# Nanobody mutations at a site on a HicB family antitoxin

The target, a type II toxin-antitoxin system HicB family antitoxin from Lachnospiraceae, presents a chemically mixed site of strands, polar loops and a helix bearing both acidic and nonpolar residues. A binder must cover the nonpolar surface without stranding polar groups that water would otherwise satisfy. The binding effects described here come from computed structures, not from measurements.

Target sequence: MEKGNCYIYPAILTYEPQQEISVVFPDLNCATSGVDEKDAINSARELLECVLCGLKADNEDIPKPTNISDIKLKSNEKAVLIDFKC

Starting nanobody sequence: QVQLVESGGALVQPGGSLRLSCAASGFSIKYYVIRWYRQAPGKEREWVAGMNTASGRTSYEDSVKGRFTISRDDARNTVYLQMNSLKPEDTAVYYCNVLITGEYWGQGTQVTVSS

Predicted complex (target, then binder):
């Protein structure tokens, strides 16, 4: 299988009491969650794959990622990079 | 445009059951985190239950675990909260919420549990 494009998008993790850690992709209009940080990142990678594969299958433009340095974070938020095919 | 409309709130006796609906429009519920919150008189709004629709995973606040069940109907683009064994302390306005690029909230539906 020939190498495809590497996709890297910023995701915002939100920590709230009693809830799973929420993960939002600001560029892809989607979200997921996990029971802890490791699970949240795993779930985000799976979601990124699903969304990107869906956009390609529908011949839709793939949004360009926002620079992680441009993301304004609240005190209970953390920004991470999520990759697919890298 | 994204819109959420809650329904199904009613007056019910302790021990009773209700099913709340959250009808979504302007998006498909497949790839999101959908949540139920409630706000009792004079209290802060609190999280009750959540669903990661991509994985199908559900989670519940401790006081409702085993009594409340969140589910969905993709054909109707609707999320439900089945509330069983209702107690007076469950009295609140119930809101649904979807996490997309931001949070979107419905108008709320009143649930009253009293004898």
């Amino acid at each position: 299988m020939e190498k495809g494009n590497c996709y890297i998008y910023p995701a915002i993790l939100t920590y709230e009491p009693q809830q799973e850690i929420s993960v939002v992709f600001p560029d892809l209009n989607c979200a997921t969650s996990g029971v802890d940080e490791k699970d949240a990142i795993n779930s985000a990678r799976e979601l990124l794959e699903c969304v990107l594969c869906g956009l390609k299958a529908d011949n839709e433009d793939i949004p360009k990622p926002t620079n992680i340095s441009d993301i304004k974070l609240k005190s209970n938020e953390k920004a991470v990079l999520i990759d697919f095919k890298c | 445009q994204v819109q959420l409309v809650e329904s199904g709130g009613a007056l019910v006796q302790p021990g009773g059951s209700l099913r709340l609906s959250c009808a979504a429009s302007g998006f498909s519920i497949k790839y999101y985190v959908i949540r139920w919150y409630r706000q009792a008189p004079g209290k802060e709004r609190e999280w009750v239950a959540g669903m990661n629709t991509a994985s199908g995973r559900t989670s519940y606040e401790d006081s409702v675990k085993g009594r409340f069940t969140i589910s969905r109907d993709d054909a109707r683009n609707t999320v439900y909260l089945q509330m069983n064994s209702l107690k007076p302390e469950d009295t609140a306005v119930y809101y649904c919420n979807v996490l997309i690029t931001g949070e979107y909230w419905g108008q709320g539906t009143q649930v009253t549990v009293s004898s």

Numbering runs sequentially along each chain, not by an antibody scheme. Each design mutates the best design so far and is compared with it.

## L to Y at position 99

The binder's L99, in CDR3, packs against the target's strand residues V24 and A31. The predicted change in binding with tyrosine is a decrease. No reliable pose emerges, but a rigid ring with a polar tip may fit this small nonpolar patch poorly.

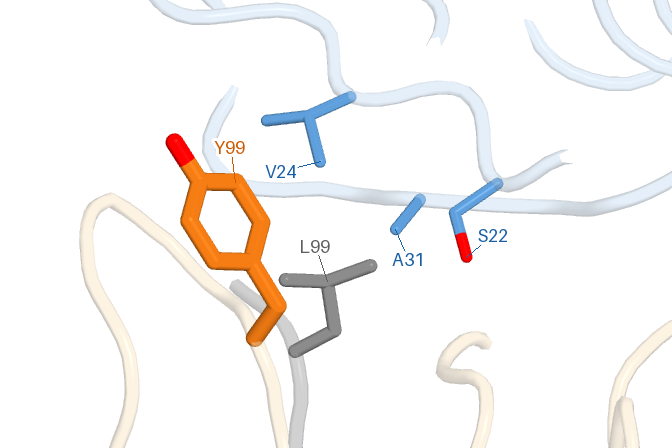
L to Y at position 99, overlaid on the earlier pose near S22, V24 and A31, with the old side chain gray, the new one orange and target residues blue. The close-ups each come from a single predicted structure, whose polar contacts are dashed; the text counts only contacts that most of the models share.

## T to S at position 101

The binder's T101, also in CDR3, hydrogen-bonds to target N29. With serine, the target is predicted to find the nanobody a looser partner. The bound arrangement is uncertain. Serine keeps the hydroxyl, so the missing methyl may matter in this version of the loop.

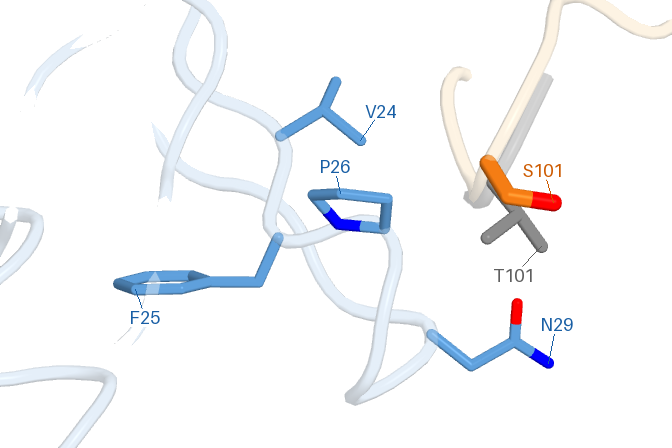
T to S at position 101, near target V24, F25, P26 and N29.

## R to T at position 57

In CDR2, R57 lies against target E20 and V35 and forms salt bridges with E20 and D39. Threonine moves predicted binding downward. The model cannot place this design with confidence, but a short, neutral side chain could not replace either salt bridge.

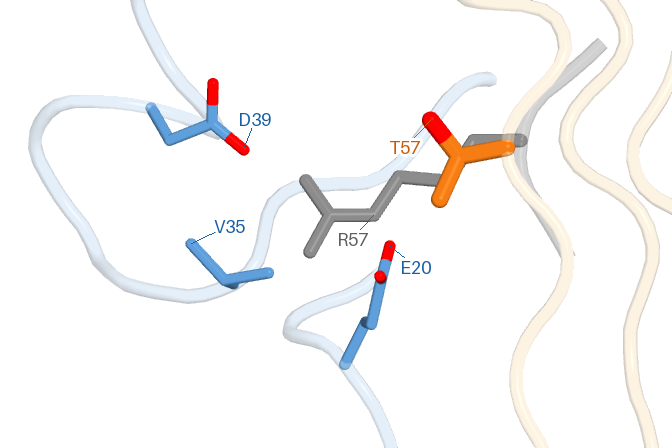
R to T at position 57, overlaid on the earlier pose near target E20, V35 and D39.

## N to Y at position 52

The binder's N52, in CDR2, packs against target T32 and hydrogen-bonds to it. Tyrosine brings a computed decrease in binding. No dependable pose results; the ring is probably too long to reproduce the amide's close hydrogen bond.

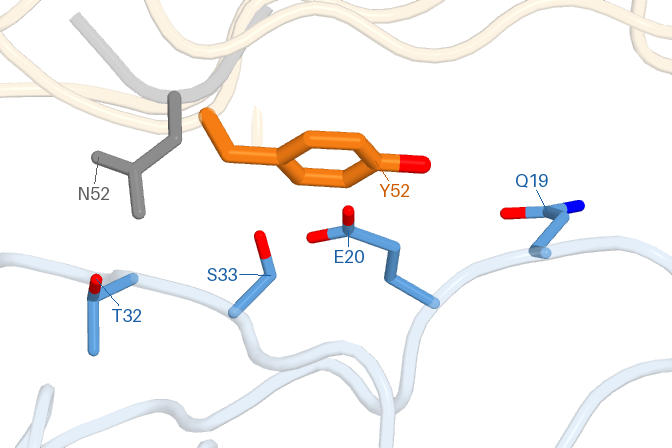
N to Y at position 52, overlaid on the earlier pose near target Q19, E20, T32 and S33.

## L to A at position 99

Alanine shortens the leucine that meets target V24 and A31. The nanobody is predicted to become a looser partner. Its placement is unresolved, though a lone methyl would plausibly leave the patch uncovered.

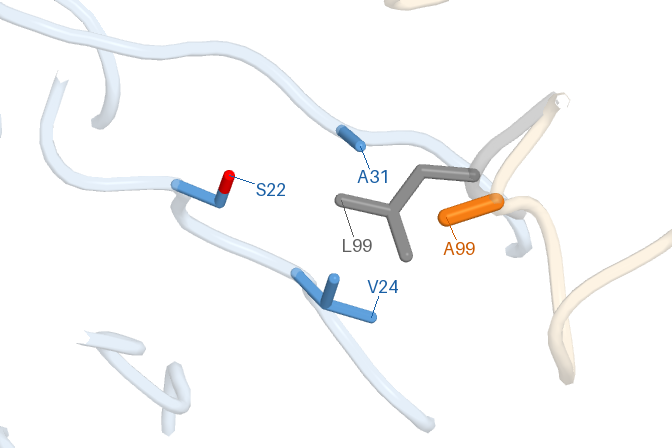
L to A at position 99, overlaid on the earlier pose near target S22, V24 and A31.

## S to E at position 59

S59, in CDR2, only grazes target E20. With glutamate, modelled binding falls. There is no trustworthy pose to inspect, but repulsion between neighbouring carboxylates is a reasonable inference.

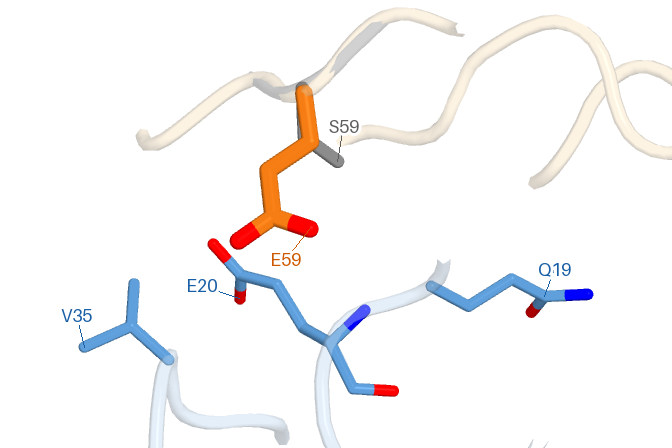
S to E at position 59, overlaid on the earlier pose near target Q19, E20 and V35.

## G to N at position 102

G102, in CDR3, makes no lasting contact with the target. The predicted effect of asparagine is a decrease in binding. The pose is uncertain and contacts offer no explanation, although the loop may need glycine's backbone freedom.

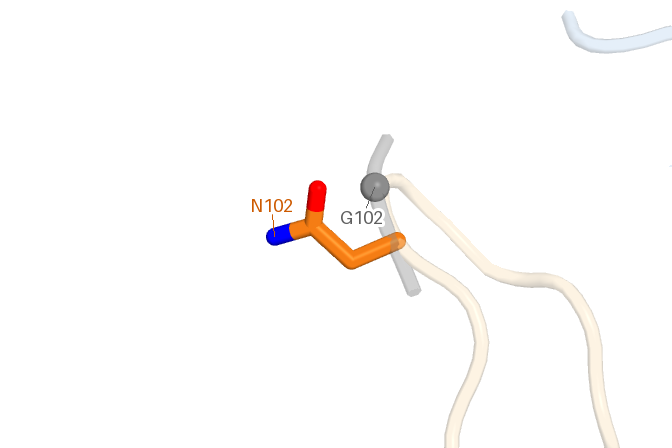
G to N at position 102, with no target residue close enough to draw.

## T to G at position 101

Glycine removes the side chain of T101, which hydrogen-bonds to target N29. The target is expected to hold this design more loosely. No clear pose emerges; losing the hydroxyl and making the loop more flexible could both contribute.

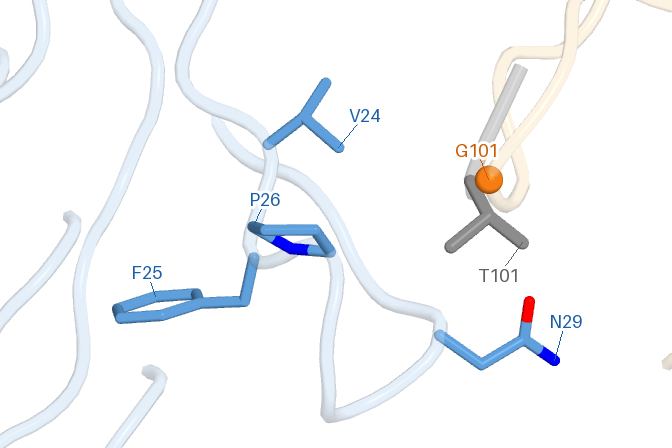
T to G at position 101, overlaid on the earlier pose near target V24, F25, P26 and N29.

## L to F at position 99

Phenylalanine replaces the leucine resting on target V24 and A31. Predicted binding moves downward, and the design has no reliable placement. Since phenylalanine lacks tyrosine's hydroxyl, the bulk or flat shape of the ring is the likelier problem for both.

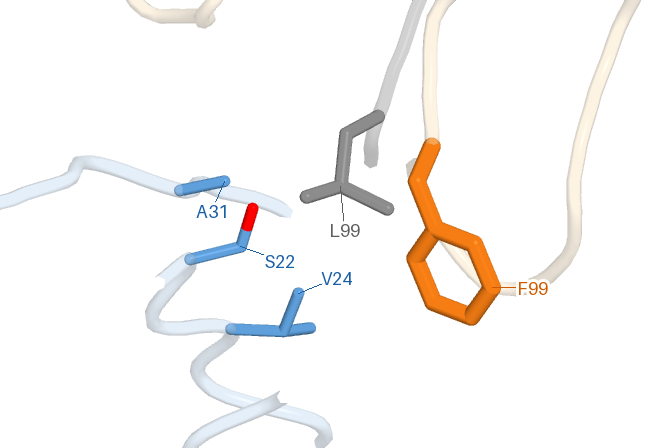
L to F at position 99, overlaid on the earlier pose near target S22, V24 and A31.

## N to S at position 52

Serine shortens the asparagine that bonds to target T32. The computed result is a decrease in binding, without a settled pose. Taken with tyrosine, this suggests that the position needs asparagine's particular reach and geometry.

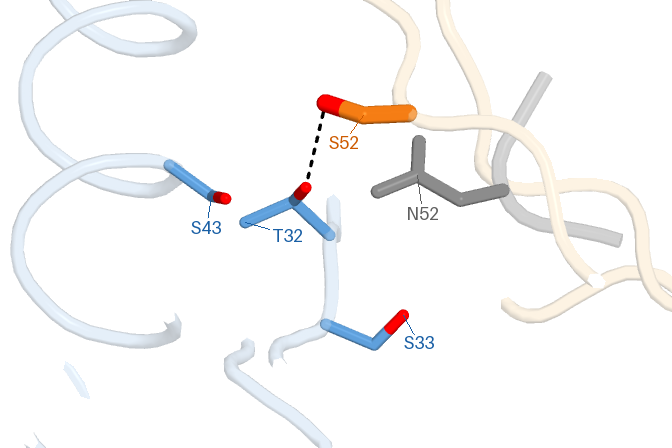
N to S at position 52, near target T32, S33 and S43.

## I to Q at position 100

The binder's I100, in CDR3, packs against target N29. With glutamine, the nanobody is predicted to be a much tighter partner, and this becomes the best design so far. Q100 only brushes target V24, N29, C30 and A31, while binder Y32 loses its packing on C30. These contacts do not explain the gain. A polar, unbranched side chain may suit the partly exposed position or let the loop settle differently.

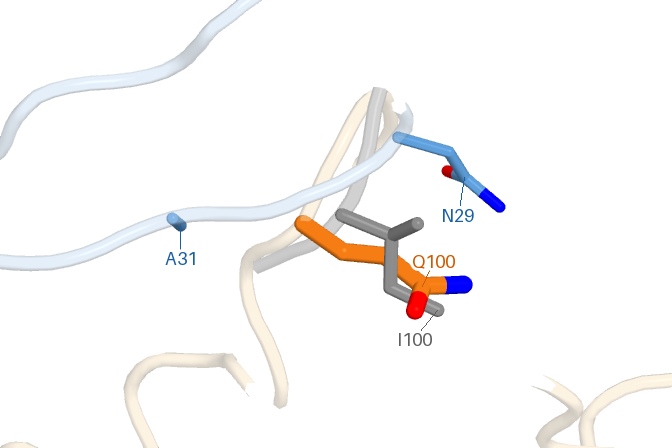
I to Q at position 100, near target N29 and A31.

## T to S at position 101, with Q100 present

T101 now both packs against target N29 and hydrogen-bonds to it. Serine leaves predicted binding about level, so threonine stays. S101 keeps both contacts and adds packing on target P26. Elsewhere, binder Y32 and Q100 gain packing on target C30 and N29 respectively, while binder N52 loses packing on T32. The same mutation was unfavorable beside I100, so the methyl's value appears to depend on the surrounding loop.

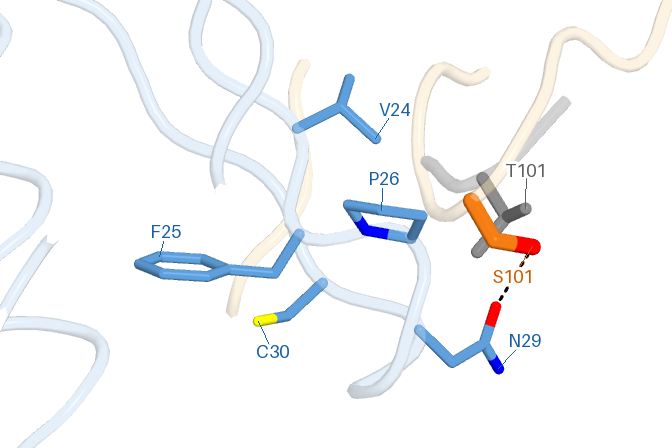
T to S at position 101, near target V24, F25, P26, N29 and C30.

## L to M at position 99

In the best design so far, L99 packs against target V24. Methionine causes a large predicted decrease in binding, and no credible pose remains. With smaller, aromatic and flexible replacements all faring worse, leucine's compact branched shape seems to matter more than hydrophobicity alone.

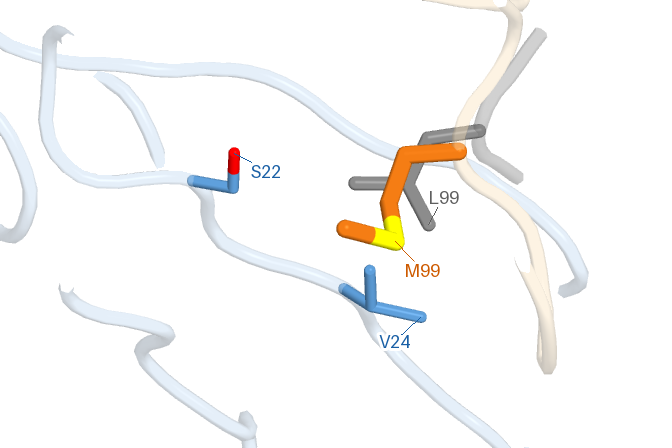
L to M at position 99, near target S22 and V24.

## Y to R at position 31

Y31, in CDR1, forms a backbone-to-backbone hydrogen bond with target A31 and packs against helix residues L47 and V51. With arginine, the target is predicted to find a far looser partner. R31 keeps these contacts and also reaches target C50, so an added contact is no guarantee of improvement. The likely cost is a charge placed on nonpolar surface that an aromatic ring covers well.

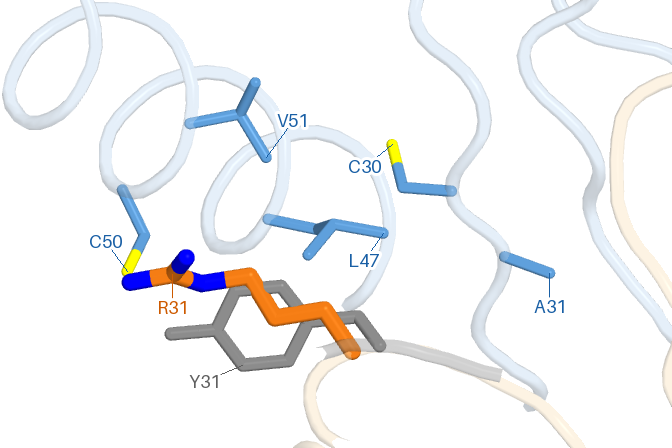
Y to R at position 31, near target C30, A31, L47, C50 and V51.

## A to F at position 54

A54, in CDR2, makes only marginal contact with target T32. Phenylalanine moves predicted binding upward and is carried forward alongside Q100. F54 packs against target T32, E46, L47 and C50, and binder Y32 regains contact with C30. The ring probably fills space between strand and helix that alanine leaves open.

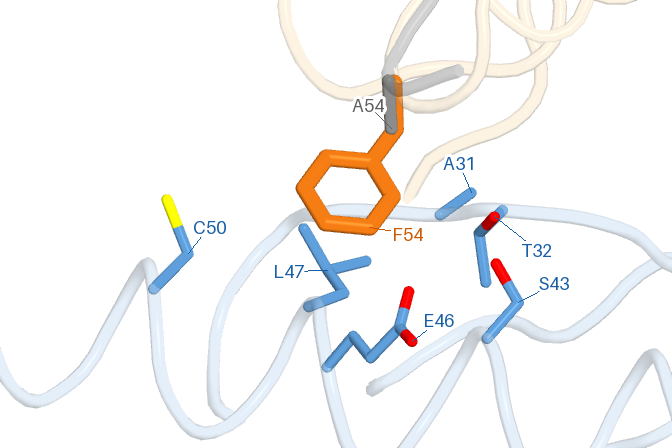
A to F at position 54, near target A31, T32, S43, E46, L47 and C50.

## V to I at position 33

V33, in CDR1, packs against target A31 and T32. Isoleucine gives a predicted increase in binding and joins Q100 and F54 in the best design so far. I33 touches the same residues, but binder T101 gains hydrogen bonds to the backbone of target F25 and N29. Binder Y32 loses its bond to the N29 backbone and its packing on C30. The extra carbon may tighten the fit and shift the neighbouring loops slightly.

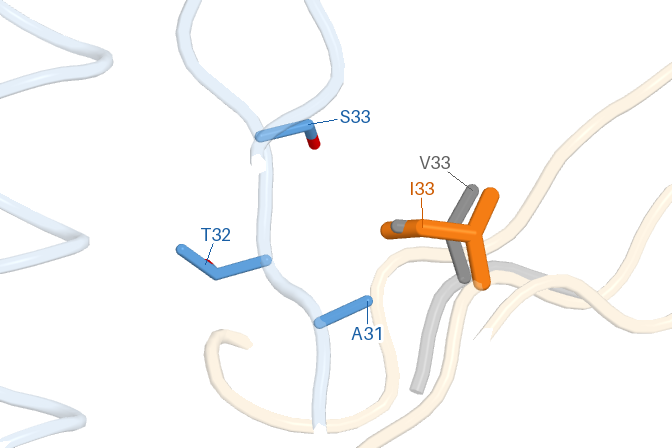
V to I at position 33, near target A31, T32 and S33.

## F to V at position 54

F54 spans target T32, E46, L47 and C50. With valine, the nanobody is predicted to be a much looser partner, so phenylalanine stays. V54 reaches only L47, although binder Y32 recovers its contact with target C30. Like alanine, valine appears too short to bridge strand and helix.

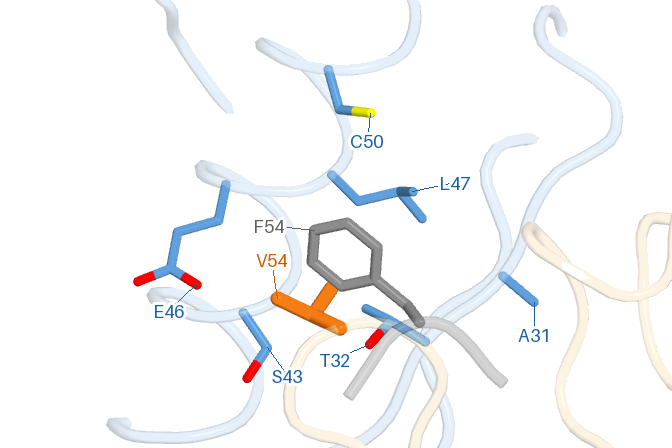
F to V at position 54, near target A31, T32, S43, E46, L47 and C50.

## The resulting design

The best design overall carries I to Q at position 100, A to F at position 54 and V to I at position 33. It is predicted to bind far better than the starting nanobody, with a confidently modelled interface.

Final sequence: QVQLVESGGALVQPGGSLRLSCAASGFSIKYYIIRWYRQAPGKEREWVAGMNTFSGRTSYEDSVKGRFTISRDDARNTVYLQMNSLKPEDTAVYYCNVLQTGEYWGQGTQVTVSS

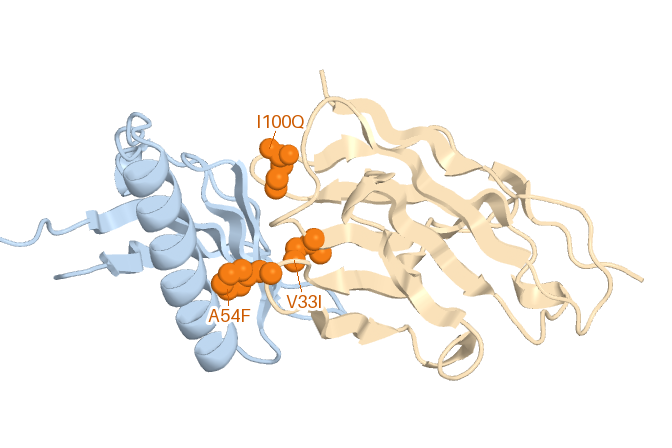
The whole final complex, with the target pale blue, the binder pale orange and side chains that differ from the start as orange spheres.

## What the target asks of a binder

The predictions favor aromatic side chains against the target's helix: binder Y31 on L47, C50 and V51, and F54 reaching from T32 across to the helix. On the strands they favor closely fitted aliphatic groups, with binder I33 on A31 and T32 and L99 on V24.

Polar contacts surround this packing. Binder N52 bonds to target T32 and S33, R57 pairs with E20 and D39, and the hydroxyl-bearing T101 engages N29 and nearby backbone. Glutamine is preferred to isoleucine at position 100, for reasons that remain unclear. Binder R35, Y37 and W47 meet the target's Q18 and Q19 loop, but their contribution is untested.

The predictions disfavor arginine at binder position 31, small side chains at 54, loss of the positive charge at 57 and an acid at 59. They also argue against each tested replacement of N52, L99 and G102, and against glycine at 101, where serine is tolerated only with Q100 present.